A nanobody against an Alcanivorax cupin

The binder covers a surface made mostly of beta strands on a Cupin 2 conserved barrel domain-containing protein from Alcanivorax. All structures and binding effects here are computed predictions, and experiments might show something different.

Target sequence: MALNVTGCSTASHAQHKSAHVTSPDQYRVLLENDQVLVLEMVLEPGESDRPHDHRDETVYFQKGGSLRITLPGGDAMDVTVPDGHVMWHKAWSHQVTNTGSEPVMAIIVEEKP

Starting nanobody: QVQLVESGGGLVQPRGSLRLSCAASGFPFELMPMSWYRQAPGKEREMVSTIEPFDGSTNYSDSVKGRFTISRDNAKNTVYLHMNSLKPEDTAVYYCNAANRGISPWGQGTQVTVSS

Structure prediction before any mutation:
Amino acid sequence: MALNVTGCSTASHAQHKSAHVTSPDQYRVLLENDQVLVLEMVLEPGESDRPHDHRDETVYFQKGGSLRITLPGGDAMDVTVPDGHVMWHKAWSHQVTNTGSEPVMAIIVEEKP
Amino acid sequence: QVQLVESGGGLVQPRGSLRLSCAASGFPFELMPMSWYRQAPGKEREMVSTIEPFDGSTNYSDSVKGRFTISRDNAKNTVYLHMNSLKPEDTAVYYCNAANRGISPWGQGTQVTVSS
Repeated sequence: MALNVTGCSTASHAQHKSAHVTSPDQYRVLLENDQVLVLEMVLEPGESDRPHDHRDETVYFQKGGSLRITLPGGDAMDVTVPDGHVMWHKAWSHQVTNTGSEPVMAIIVEEKP
Repeated sequence: QVQLVESGGGLVQPRGSLRLSCAASGFPFELMPMSWYRQAPGKEREMVSTIEPFDGSTNYSDSVKGRFTISRDNAKNTVYLHMNSLKPEDTAVYYCNAANRGISPWGQGTQVTVSS
């Protein structure tokens, strides 16, 4: 039914809001090229970032700690992450608060499509 | 979207065994303590067992200790409950969720029925 003119489409991800754009006080760009975006995250005790989006990401926690992760819709999870933990997560959105007494520091590698 | 899908329930004779599975998505499963809960008709949902994320420590309610085993597979985002020596009192709908704070919504659960 729909006429497909030249195969153009608007993908459902059109409004990606990167962490370093929404939360420049907590995230800075270490490297960006056509393949990856690499961020440094620093959350001081009690500090929150703003809601943001990640592409598929690998996260290395240089310094772990206690975090509250809030998902779209308001559900929140409390987690404690050890120093040196490495994880991968499929693209998602969240807001993060450091609920601990020490800084939490991470390197984030996002894969570009 | 958080999703929790329980499976593996069924009808079993007393002293039988079942293995339940819970596939999770939409949250950082490997960072979360995960629990099995159960709800018998007319009763409140109760915690059955919990497994911690990093060191894998487990806890069990007194009613299931020694008979049930919880485990997890972070690569598959899946938590399991291996139930042995089943009793009619174990009859309930079984659910999984993150421990400490329930993630909304809950899954549909999986019915376990132990005949008498």

Numbering is sequential along each chain. At the start, the binder's CDR1 loop lies against target M77, V79, V81, H85, M87 and W92, CDR2 meets V81, P82 and H85, and CDR3 lies near D75 and R68. Mutations are always in the binder, and each mutant is compared with the parent, the best design so far.

1. Q: What happens with L to F at position 31 in CDR1 and R to Q at position 101 in CDR3? A: Predicted binding is greatly reduced. The parent's L31 rests on target V79, V81 and M87, while its R101 sits near the like-charged target R68. The mutant cannot be placed reliably. An aromatic ring may crowd the hydrophobic patch, though either mutation could be responsible.

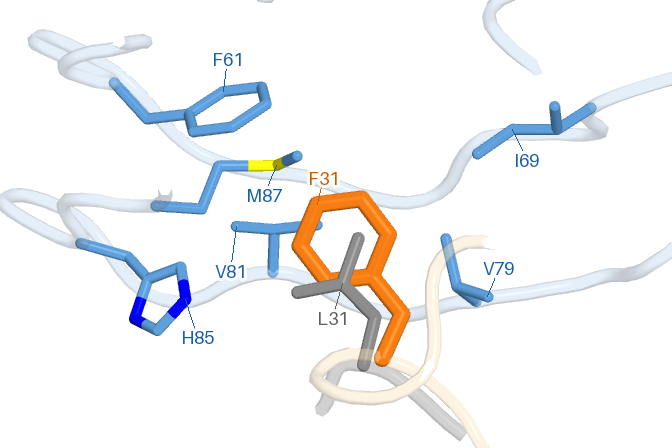
L to F at position 31 near target V79, V81 and M87, with the old side chain gray, the new one orange and target residues blue. The close-ups each come from a single predicted structure, whose polar contacts are dashed; the text goes by what most predictions agree on, which may be fewer bonds.

2. Q: How does L to V at position 31 fare with R to V at position 101? A: The mutant is predicted to bind worse. The shorter V31 keeps target V79 but loses V81 and M87. V101 removes the charge near target R68 and meets M77, which apparently does not make up for the thinner packing.

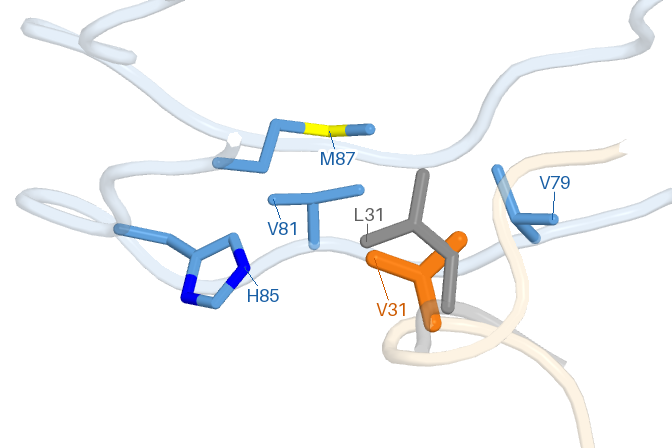
L to V at position 31, beside target V79, V81 and M87.

3. Q: What about L to Y at position 31 and F to Y at position 54 in CDR2? A: Predicted binding is sharply reduced. No dependable pose emerges. The parent's F54 lies against target V81, P82 and H85, next to the patch under L31, and both tyrosines may bring unwelcome bulk and polarity to this largely nonpolar surface.

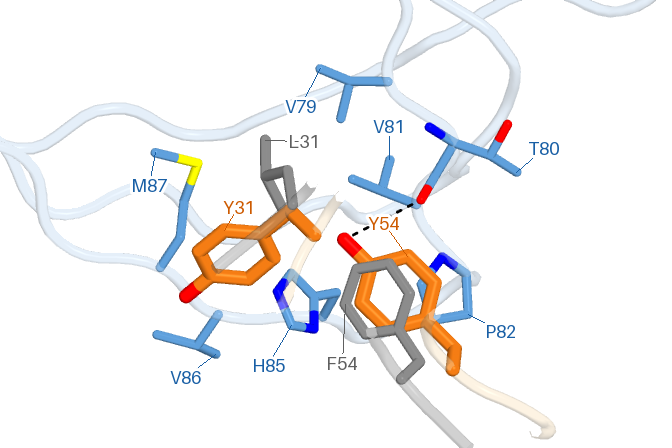
L to Y at position 31 and F to Y at position 54, with target V79, V81, P82, H85 and M87.

4. Q: What follows from R to N at position 101 and S to D at position 104, both in CDR3? A: The mutant is predicted to bind far worse, and its placement is uncertain. The parent's S104 backbone hydrogen-bonds to target D75, so an aspartate here might be repelled. The effect of removing R101 from beside target R68 cannot be separated out.

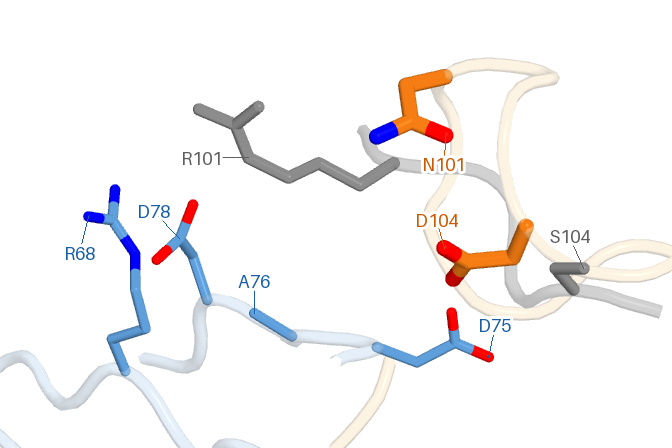
R to N at position 101 and S to D at position 104, overlaid on the parent's pose near target R68 and D75.

5. Q: What comes of L to I at position 31 and A to G at position 99 in CDR3? A: Predicted binding is improved, and this becomes the parent. I31 keeps target V79, V81 and M87 and adds H85. G99 grazes target M77 and D78, where alanine had no lasting contact. Binder V2 also gains target L71, and binder P28 gains M87 and H89. Together the mutations seem to let the binder sit closer.

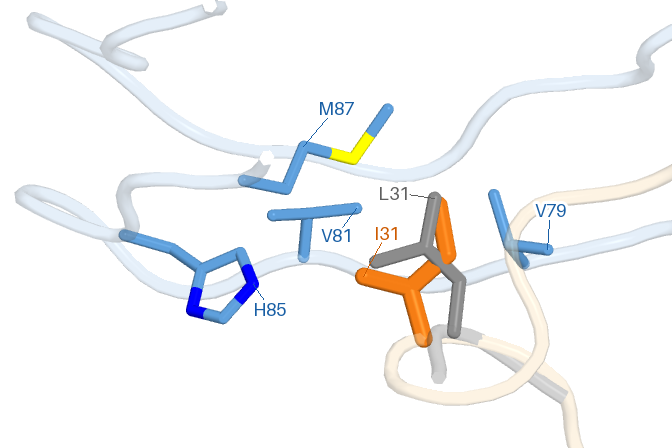
L to I at position 31, among target V79, V81, H85 and M87.

6. Q: How do F to S at position 54 and S to F at position 104 turn out? A: Predicted binding is heavily reduced, with no trustworthy pose. Serine removes the ring that covers target V81, P82 and H85, while phenylalanine adds bulk where S104 only brushes target D75 and A76. Either could be costly.

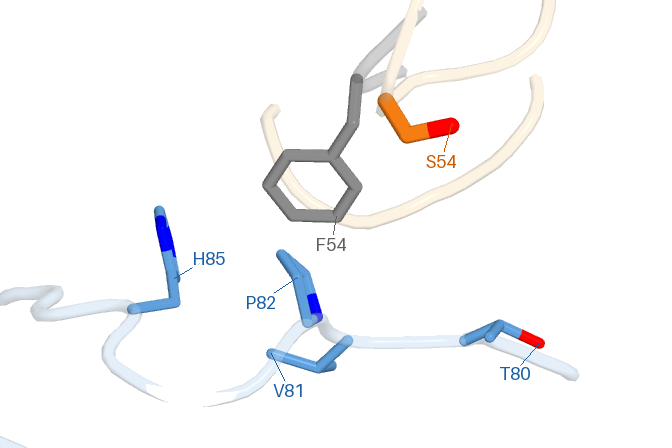
F to S at position 54, overlaid on the parent's pose by target V81, P82 and H85.

7. Q: What is the effect of F to V at position 27 in CDR1 and G to M at position 99? A: The mutant is predicted to bind much worse and finds no convincing position. Valine may be too short to replace F27 against target M77, and methionine may not fit where G99 skims M77 and D78.

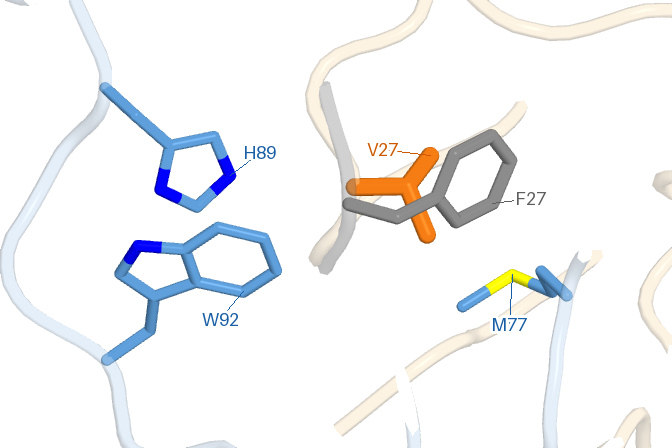
F to V at position 27, overlaid on the parent's pose near target M77, H89 and W92.

8. Q: What about S to A at position 104 and P to A at position 105 in CDR3? A: Predicted binding is reduced. Both alanines merely graze target D75, whereas P105 sits against D75 and M77. Binder N100 gains contact with target D78 and binder I103 with M77, but binder V2, I31 and P33 lose target L71, H85 and V79, respectively. The proline may help hold the loop in place.

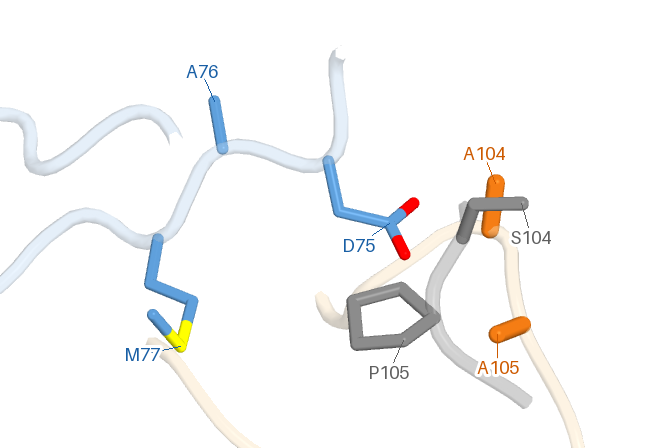
S to A at position 104 and P to A at position 105, beside target D75, A76 and M77.

9. Q: What do I to P at position 31 and P to L at position 33 do in CDR1? A: The mutant is predicted to bind far worse. P31 retains only target V81, L33 loses the proline's contact with V79, and binder E30 loses its hydrogen bond to target H85. Moving the proline probably reshapes the loop, despite a new salt bridge between binder R101 and target D78.

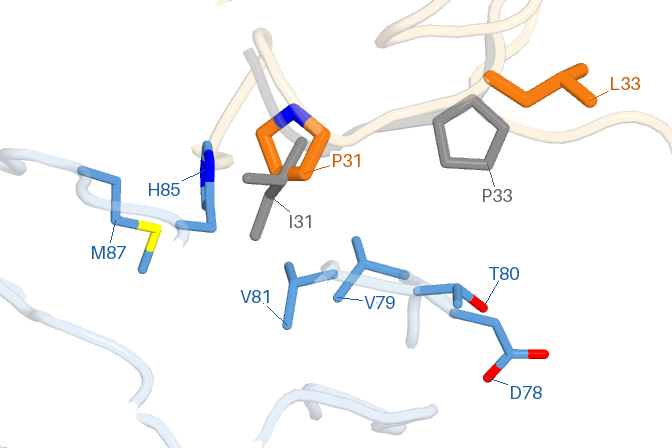
I to P at position 31 and P to L at position 33, near target V79, V81, H85 and M87.

10. Q: How does F to Y at position 27 fare with F to M at position 54? A: Predicted binding is greatly reduced, and no reliable pose remains. One mutation adds a hydroxyl to the ring on target M77; the other replaces the ring on V81, P82 and H85 with a flexible chain. Hydrophobicity alone may not suffice at position 54.

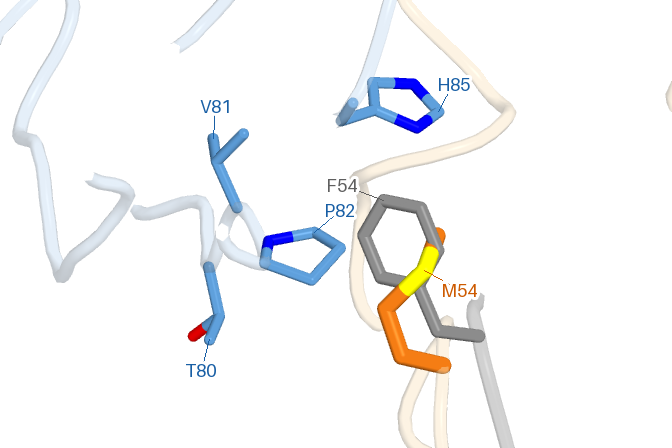
F to M at position 54, beside target V81, P82 and H85.

11. Q: What happens with F to Y at position 54 and G to F at position 99? A: The mutant is predicted to bind much worse and cannot be placed with confidence. The hydroxyl may disturb packing around target P82, or the new ring may collide with target M77 and D78, which glycine just touches.

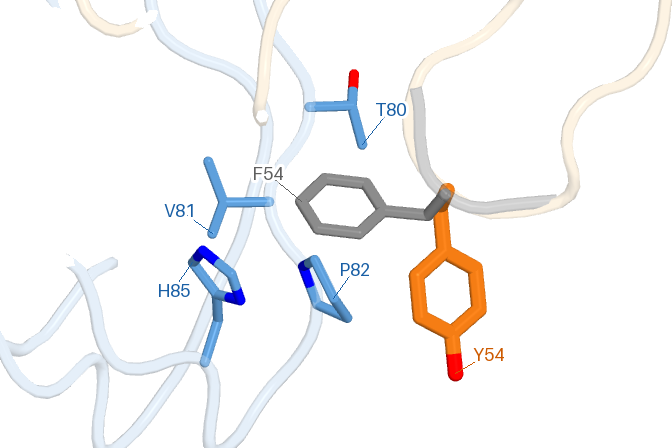
F to Y at position 54, overlaid on the parent's pose near target V81, P82 and H85.

12. Q: What results from G to D at position 26 in CDR1 and G to R at position 99? A: Predicted binding is sharply reduced. D26 forms a salt bridge with target K90, where glycine brushes L71, H89 and W92, but R99 makes no lasting contact. Binder P28 trades target M87 for M77, binder V2 loses L71 and binder I31 loses V81. The lost packing seems to outweigh the charge pair.

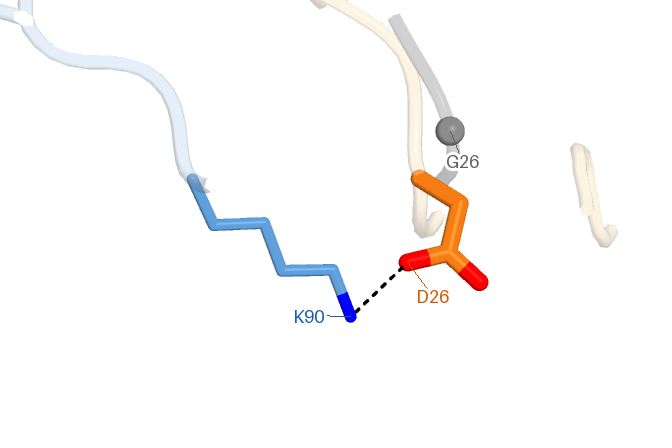
G to D at position 26, with target K90.

13. Q: What about M to F at position 32 in CDR1 and A to W at position 98 in CDR3? A: The mutant is predicted to bind far worse. F32 adds target I69 to the methionine's M77 and V79, and W98 spreads from M77 to L71, D75 and A76. However, binder V2, F27 and I31 lose target L71, M77 and H85, respectively. The large rings may displace their neighbors.

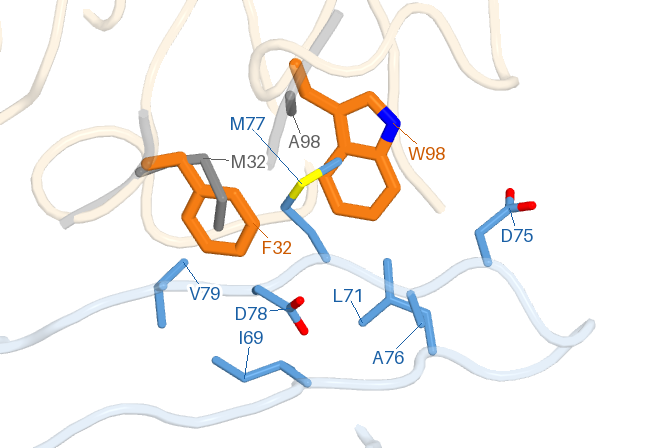
M to F at position 32 and A to W at position 98, against target I69, L71, A76, M77 and V79.

14. Q: How do M to V at position 32 and R to N at position 101 turn out? A: Predicted binding is improved, giving a new parent. The compact V32 still meets target M77 and V79. N101 gives up the arginine's contacts with target A76 and D78, including a hydrogen bond to the A76 backbone, and binder I31 loses H85. Removing the like charge near target R68 may compensate, though neither mutation is isolated. That N101 is tolerated here casts suspicion on D104 in mutant 4.

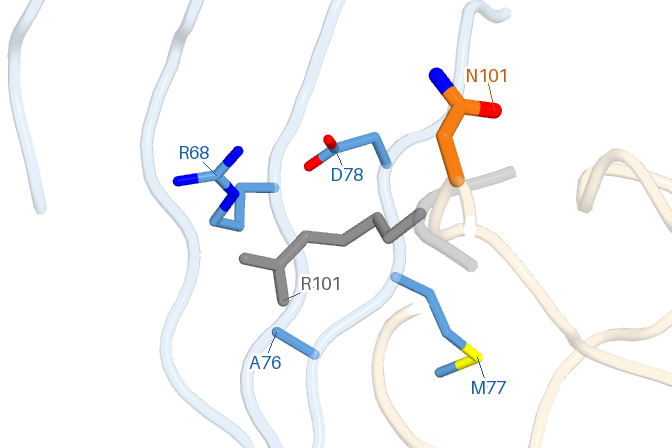
R to N at position 101, near target R68, A76 and D78.

15. Q: What follows from F to L at position 27 and E to Y at position 30 in CDR1? A: Predicted binding is heavily reduced. L27 still meets target M77, and Y30 still rests on H85, but the glutamate's hydrogen bond to H85 disappears, as does binder P28's contact with M87. That bond, or the ring at position 27, may steady the loop.

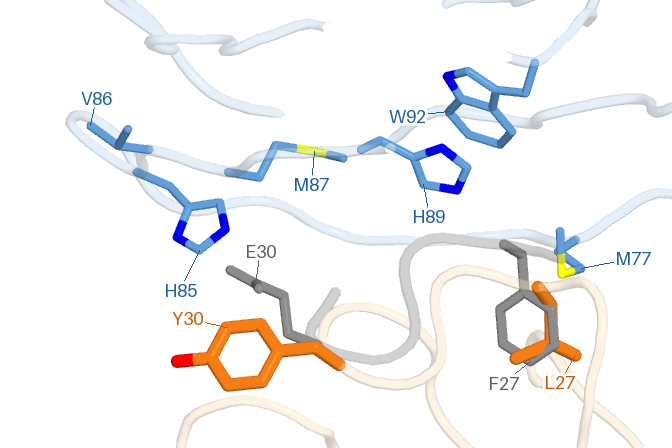
F to L at position 27 and E to Y at position 30, near target M77, H85 and M87.

16. Q: What comes of G to P at position 102 and I to R at position 103 in CDR3? A: The mutant is predicted to bind better and is kept. Neither old residue holds a steady contact, nor does P102, but R103 forms a backbone-to-backbone hydrogen bond with target A76. Binder N101 now lies against target A76 and D78 and hydrogen-bonds to D78, while binder A98 loses M77 and binder S104 its bond to D75. Proline may stiffen the loop in a shape suited to the target strand.

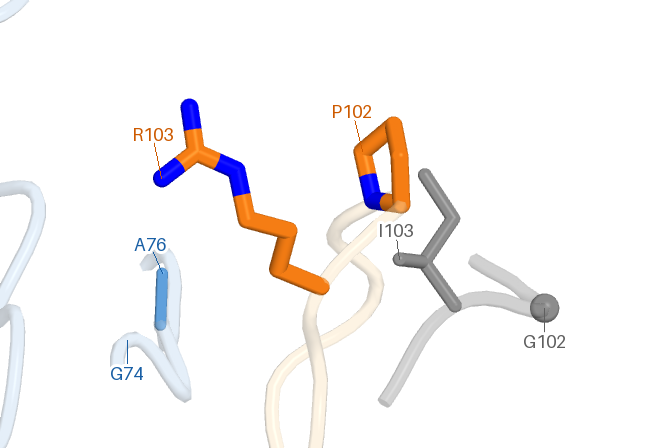
G to P at position 102 and I to R at position 103, with the parent overlaid on the new pose near target G74 and A76.

The best design overall is mutant 16, carrying I31, V32, G99, N101, P102 and R103. It is predicted to bind far better than the start, with a confidently modelled interface.

Final nanobody: QVQLVESGGGLVQPRGSLRLSCAASGFPFEIVPMSWYRQAPGKEREMVSTIEPFDGSTNYSDSVKGRFTISRDNAKNTVYLHMNSLKPEDTAVYYCNAGNNPRSPWGQGTQVTVSS

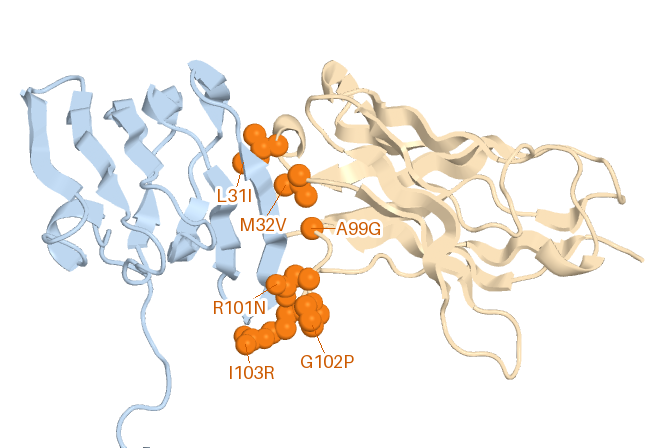
The final complex, with the target pale blue, the binder pale orange and side chains that differ from the start as orange spheres.

What does this target want? Since the mutations come in pairs, preferences at single positions are inferences. The predictions favor moderately sized aliphatic side chains over target M77, V79, V81 and M87, supplied by binder I31, V32 and P33. Around them, they favor keeping the binder's F27 on M77, P28 on M87, H89 and W92, F54 on V81, P82 and H85, and E30 hydrogen-bonded to H85.

Along target D75 to D78, they favor a close-fitting CDR3: tiny G99 pairing its backbone with D78, neutral N101 hydrogen-bonding to D78, the backbones of R103 and S104 bonding to A76, and P105 resting on D75.

They disfavor aromatic rings at binder positions 31, 32 and 98, large side chains at 99, acid or bulk at 104, and replacement of F27 or F54. New salt bridges or extra contacts bring no predicted benefit when they come at the expense of the central hydrophobic packing.